User: How does this 92-residue minibinder sit on its target, the DsbD N-terminal domain-containing thiol:disulfide interchange protein from Guyparkeria sp. SB14A?

Target: MAEAAETTGGPGETRDHVAVEARAVEGGAAIIVRLAIDEGFHINANPASEDFLVPTRVTALDGEIGPIDYPEGRPFRAEFARSAIDVYEGVIELRVPVTGGMPTRLLLDLQACDDEVCLAPDEVEVAVDQGGE

Starting design: NFNPSSKVSIPLIKLDELSPEEREEMLRVRDEIIEIVEESSSLDEIIERVEELAEKYPDIEITVRERKDENALNLFIQRKSNKPVQIMMAVN

Computed backbone of the complex, before any changes:
Amino acid sequence: MAEAAETTGGPGETRDHVAVEARAVEGGAAIIVRLAIDEGFHINANPASEDFLVPTRVTALDGEIGPIDYPEGRPFRAEFARSAIDVYEGVIELRVPVTGGMPTRLLLDLQACDDEVCLAPDEVEVAVDQGGE
Amino acid sequence: NFNPSSKVSIPLIKLDELSPEEREEMLRVRDEIIEIVEESSSLDEIIERVEELAEKYPDIEITVRERKDENALNLFIQRKSNKPVQIMMAVN
Repeated sequence: MAEAAETTGGPGETRDHVAVEARAVEGGAAIIVRLAIDEGFHINANPASEDFLVPTRVTALDGEIGPIDYPEGRPFRAEFARSAIDVYEGVIELRVPVTGGMPTRLLLDLQACDDEVCLAPDEVEVAVDQGGE
Repeated sequence: NFNPSSKVSIPLIKLDELSPEEREEMLRVRDEIIEIVEESSSLDEIIERVEELAEKYPDIEITVRERKDENALNLFIQRKSNKPVQIMMAVN
């Protein structure tokens, strides 16, 4: 018997709702990470607004990167939180400074939620496209 | 000193959409994790005991995220049927 499909039949996993690309820019001084978040979903800003939420975070699997200035999130009132939480929706870009060797792969820590529920956090590995520097 | 109660928030999400047996099982897991947190001396100990606990519950998945630089642990408990997370926990 199929359950109602509102949250479980459609959503799947966090990684299913965030498309991630990474490309070298500024002659290799930085990487732009582009996150395209499915309509109806959001991910947590960095820093996250509640201790039980996983913030959006980028780490390098190789090479060396510097501190990331994460964009300001937008307040969102979730049913599971007592106060508004800061989120990212739609398309956002993160600028990742490169402070040593250029990474070939980055790891993104993400957690997607909709208006009512959250999915488990996911770790998404992305290759850095260096072709168009 | 480790103080598990001061920052622990345990949102429960749509548990009433589960069968009574499933809901009771989720709440038992929550209570066992709270007990593990209260008894443990370190985040590493909590992780080890939570992983052991998960072996007792074949229909439940527990996702662990350690934030080492913040001395914090996040736990996410869900049925393995790939439904949304039903319980979120933060420790320290």

Advisor: All structures and binding effects here are computed, not measured. The binder lays four strands against the target, with its Met88 among target Phe52, Leu53, Phe80 and Cys118, and its Phe76 against target Val54 and Pro121. Binder Arg65 and Lys14 form salt bridges with target Asp109 and Glu116, respectively. This design is our first template, the running best to which each mutation is applied.

User: Does threonine 63 to methionine leave binding unchanged?

Advisor: Yes, predicted binding is about the same. On the second strand, threonine touches target Pro121. The longer methionine also reaches target Ala120, to no evident benefit.

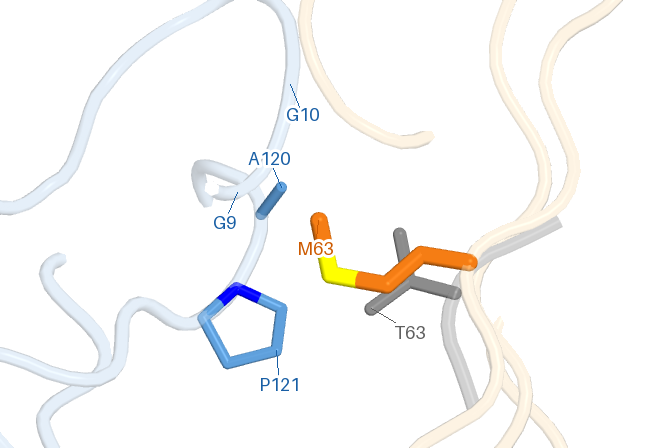
Threonine 63 to methionine, with the old side chain gray, the new one orange, and target residues, including Ala120 and Pro121, blue. Dashes in these pictures mark polar contacts in a single prediction; the text follows the consensus of the predictions, so the two can differ.

User: What happens to affinity when methionine 88 to asparagine is introduced?

Advisor: Predicted affinity falls sharply, and the mutant has no reliable pose. A short, polar side chain on the fourth strand probably cannot fill the greasy space that methionine occupies between target Phe52 and Phe80.

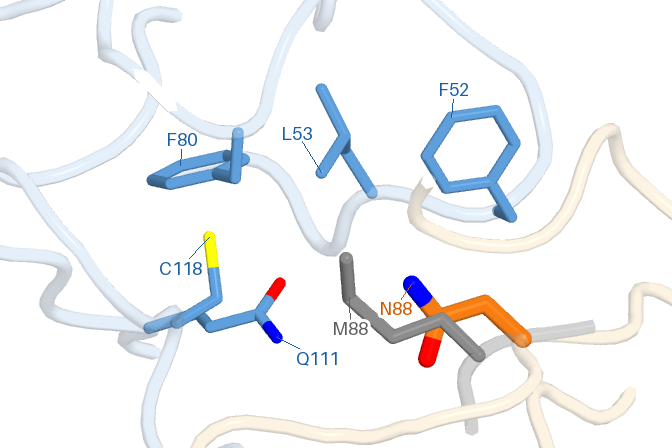
Methionine 88 to asparagine, among target Phe52, Leu53, Phe80 and Cys118.

User: How does lysine 14 to valine, with proline 84 to asparagine, change affinity?

Advisor: It probably leaves it unchanged, by prediction. Both loop positions let go of target Val117, the bridge to target Glu116 disappears, and binder Pro11 leaves target Phe52. These contacts appear dispensable.

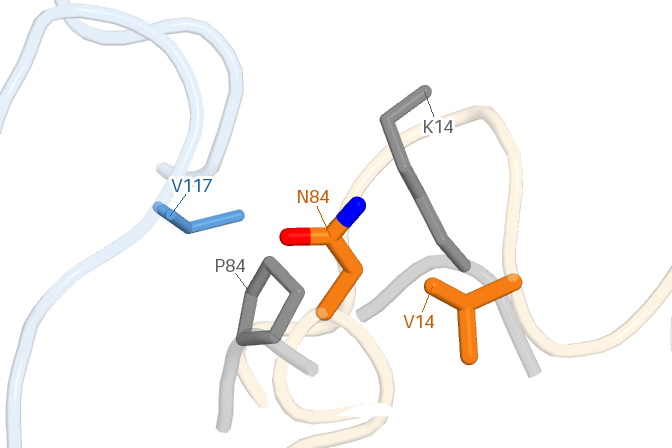
Lysine 14 to valine and proline 84 to asparagine, with target Val117 and the old binder overlaid on the new pose.

User: Does valine 85 to asparagine strengthen the binder's hold?

Advisor: No, modelled binding stays roughly where it was. This loop residue loses a backbone hydrogen bond to target Cys118 and its packing against Leu119 and Ala120. Binder Gln86 meets target Val117, perhaps compensating.

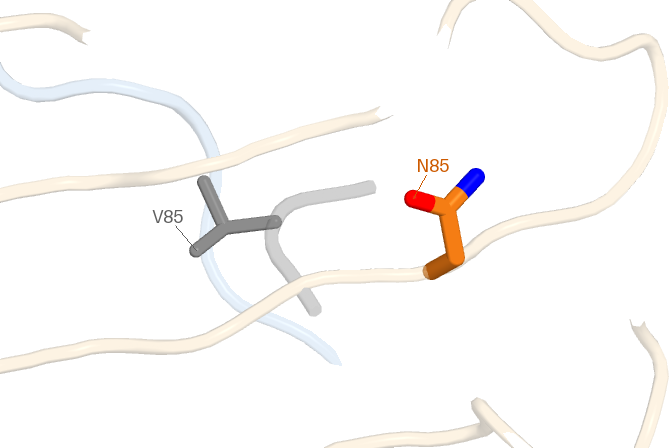
Valine 85 to asparagine, with the old binder overlaid on the new pose.

User: What happens if we go with valine 85 to isoleucine?

Advisor: Nothing really; predicted binding is roughly unchanged. Isoleucine, similarly branched and nonpolar, keeps valine's contacts and adds packing against target Cys118.

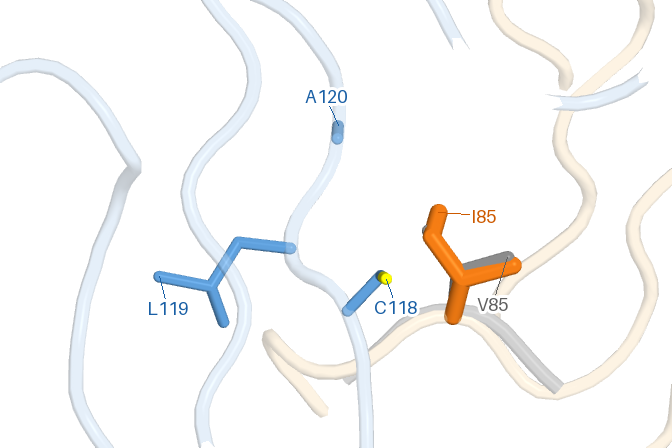
Valine 85 to isoleucine, beside target Cys118, Leu119 and Ala120.

User: Does proline 84 to phenylalanine leave binding unchanged?

Advisor: Yes, computed binding is much the same. The aromatic ring retains target Val117 and reaches target Gly10 and Pro11. That loop lies near the chain's start and may be too mobile to reward packing.

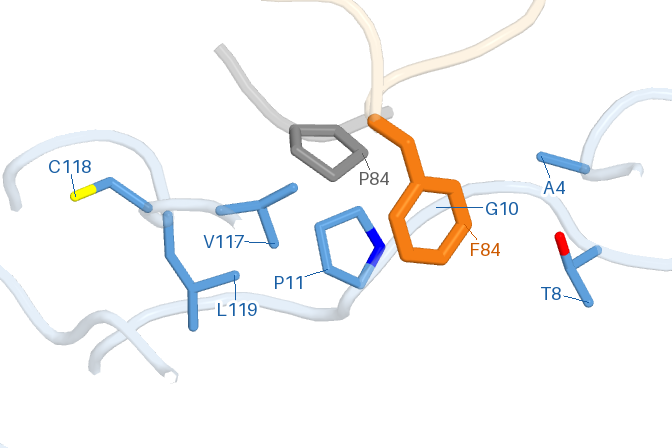
Proline 84 to phenylalanine, near target Gly10, Pro11 and Val117.

User: What happens to affinity with asparagine 74 to serine?

Advisor: Predicted affinity falls. Either residue on this third strand hydrogen-bonds to the backbone of target Asp51. Binder Met88 loses target Leu53 while binder Arg67 gains a bond to target Asp51, so the contacts offer no clear explanation.

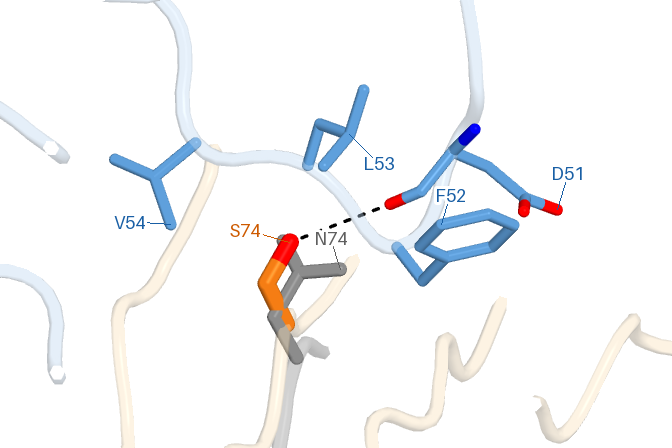
Asparagine 74 to serine, beside target Asp51 through Val54.

User: How does arginine 65 to glutamate change affinity?

Advisor: It probably lowers it greatly, and the prediction finds no dependable placement. From the second strand, arginine pairs with target Asp109, hydrogen-bonds to the target's Pro121 backbone and lies against its Glu123. Glutamate would likely be repelled by both acids.

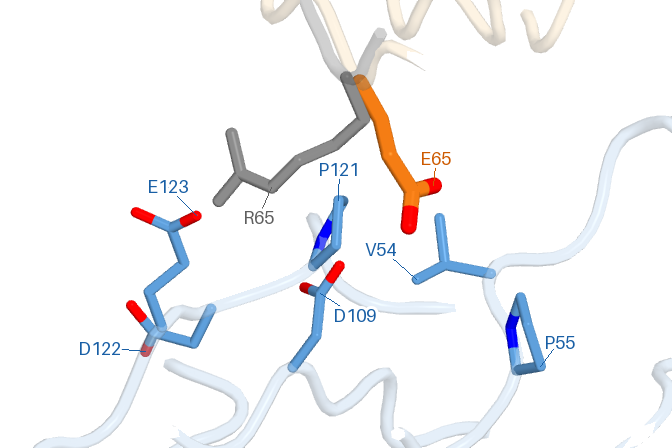
Arginine 65 to glutamate, overlaid on the template's pose near target Asp109, Pro121 and Glu123.

User: Does asparagine 74 to phenylalanine strengthen the hold?

Advisor: No, predicted binding stays about level. The bond to target Asp51 gives way to packing along target Phe52 through Pro55, and binder Arg67 gains contacts with target Pro55 and Asp109. The trade seems even.

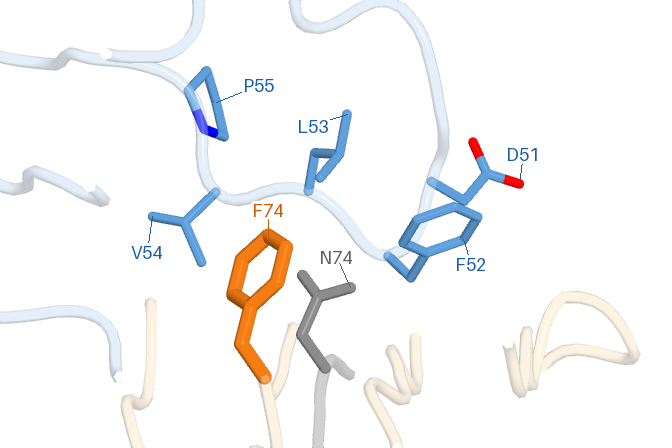
Asparagine 74 to phenylalanine, along target Asp51 through Pro55.

User: What happens if we go with arginine 65 to glutamine plus proline 84 to aspartate?

Advisor: Predicted binding improves, and this mutant becomes the template. Glutamine replaces the salt bridge to target Asp109 with a hydrogen bond and rests against target Val54 and Pro121. Aspartate, like proline, touches target Val117. A neutral amide may suit the mixed acidic and nonpolar surface facing position 65, but neither mutation can be credited alone.

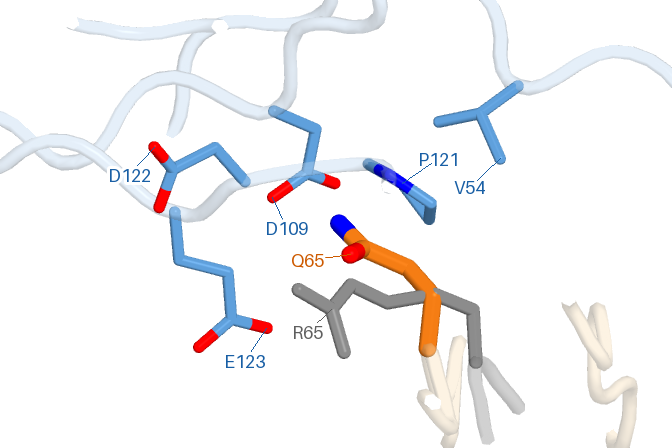
Arginine 65 to glutamine, near target Val54, Asp109 and Pro121.

User: Does serine 9 to arginine, with methionine 88 to arginine, leave binding unchanged?

Advisor: No, computed binding drops steeply, leaving no trustworthy pose. Binder Ser9 only grazes target Phe52, whereas Met88 nestles against target Phe52, Phe80 and Cys118. Burying a charge there is a plausible cause, though the two effects cannot be separated.

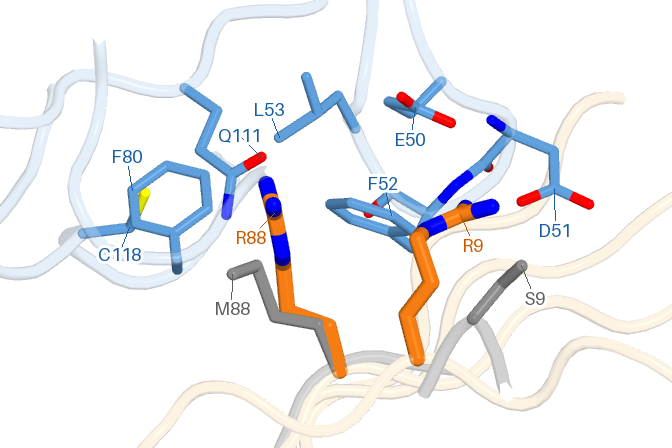
Serine 9 to arginine and methionine 88 to arginine, overlaid on the template's pose near target Asp51, Phe52 and Phe80.

User: What happens to affinity when aspartate 84 to glutamate is introduced?

Advisor: Predicted affinity holds steady. The longer acid keeps the charge and the contact with target Val117, although binder Lys14 loses its packing against target Glu116.

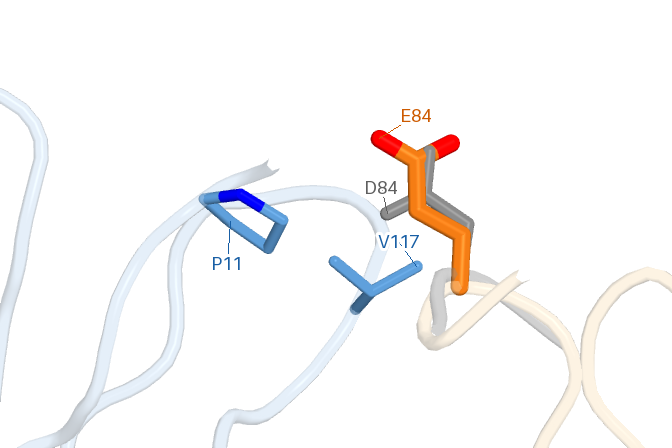
Aspartate 84 to glutamate, near target Pro11 and Val117.

User: How does alanine 90 to glycine change affinity?

Advisor: It probably raises it, according to the prediction, so Gly90 joins the template. Alanine on the fourth strand presses against target Asp51, while glycine only brushes Asp51 and Phe52. Elsewhere, binder Arg67 meets target Pro55, and binder Glu70 forms a salt bridge with target Arg57. Removing the methyl group may let the binder settle more comfortably.

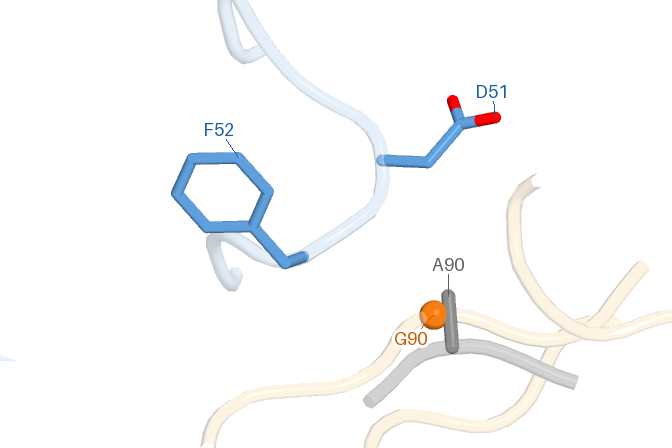
Alanine 90 to glycine, beside target Asp51 and Phe52.

User: Does lysine 7 to tyrosine, with valine 8 to leucine, strengthen the hold?

Advisor: No, expected binding stays roughly where it was. Position 7 has no lasting target contact either way. Valine skims target Asp51 and Arg82, and leucine only the latter, so both positions seem peripheral.

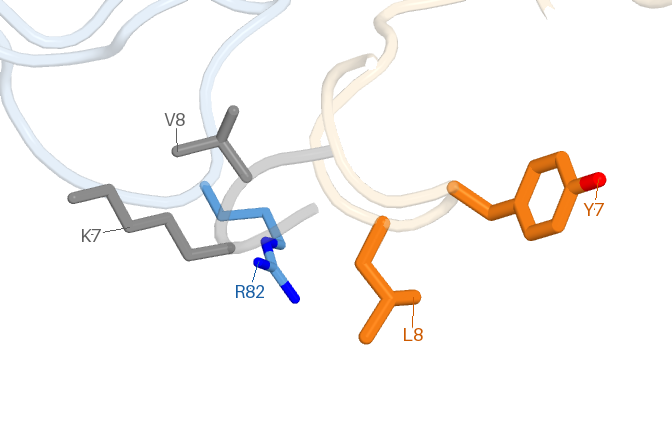
Lysine 7 to tyrosine and valine 8 to leucine, with target Arg82 and the old binder overlaid on the new pose.

User: What happens if we go with arginine 79 to asparagine?

Advisor: Predicted binding gets far weaker, and the mutant cannot be placed with confidence. This third-strand arginine has no consistent target contact, so the interface does not explain the loss. It might support the binder's own fold.

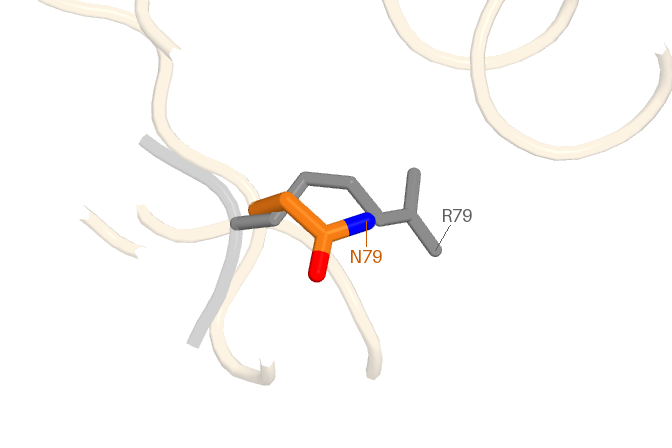
Arginine 79 to asparagine, overlaid on the template's pose.

User: Does proline 11 to alanine leave binding unchanged?

Advisor: No, predicted binding goes up, and Ala11 is kept. Both residues touch target Phe52, but binder Ser9, Ile13 and Met88 gain contacts with target Asp51, Val117 and Leu53, respectively, while binder Gln86 leaves target Val117. Alanine restores a backbone NH and may let the first strand lie more regularly.

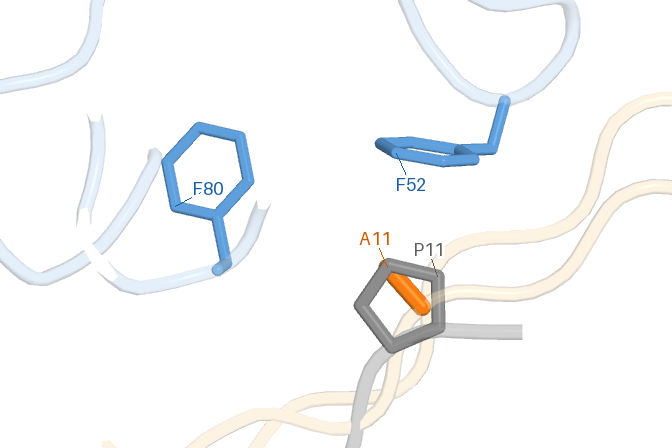
Proline 11 to alanine, near target Phe52 and Phe80.

User: Which design is best overall, and what does this target want?

Advisor: The best combines proline 11 to alanine, arginine 65 to glutamine, proline 84 to aspartate and alanine 90 to glycine. It is predicted to bind far better than the start, with a confidently modelled interface.

Final design: NFNPSSKVSIALIKLDELSPEEREEMLRVRDEIIEIVEESSSLDEIIERVEELAEKYPDIEITVQERKDENALNLFIQRKSNKDVQIMMGVN

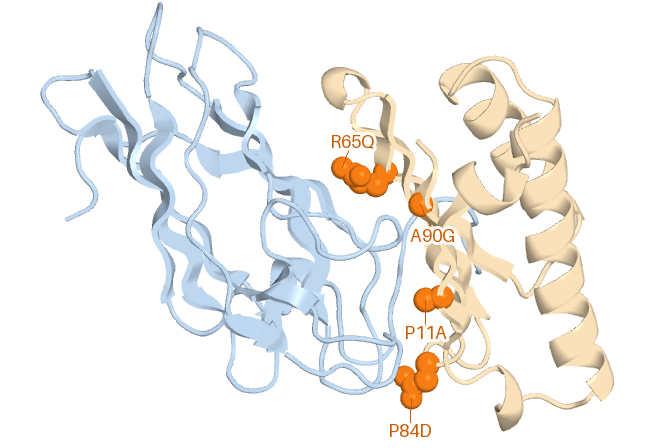
The whole final complex, with the target pale blue, the binder pale orange, and side chains that differ from the start as orange spheres.

The predictions favor a nonpolar center: binder Met88 among target Phe52, Leu53, Phe80 and Cys118, flanked by binder Ile13 on target Phe80 and Val117, and binder Phe76 along target Cys118 through Pro121. Beside target Asp51 and Phe52, they favor small binder residues, alanine at 11 and glycine at 90.

Around that center, they favor polar partners. Binder position 65 suits a hydrogen-bond donor for target Asp109, and binder Asp69 and Glu70 pair with target Arg57, though neither acid is tested by mutation. Binder position 74 accepts asparagine for hydrogen bonding or phenylalanine for packing.

In the binder, the predictions argue against polar or charged residues at 88, an acid at 65, serine at 74 and asparagine in place of Arg79. Extra bulk at 63, 84 or 85 adds contacts without improving predicted binding.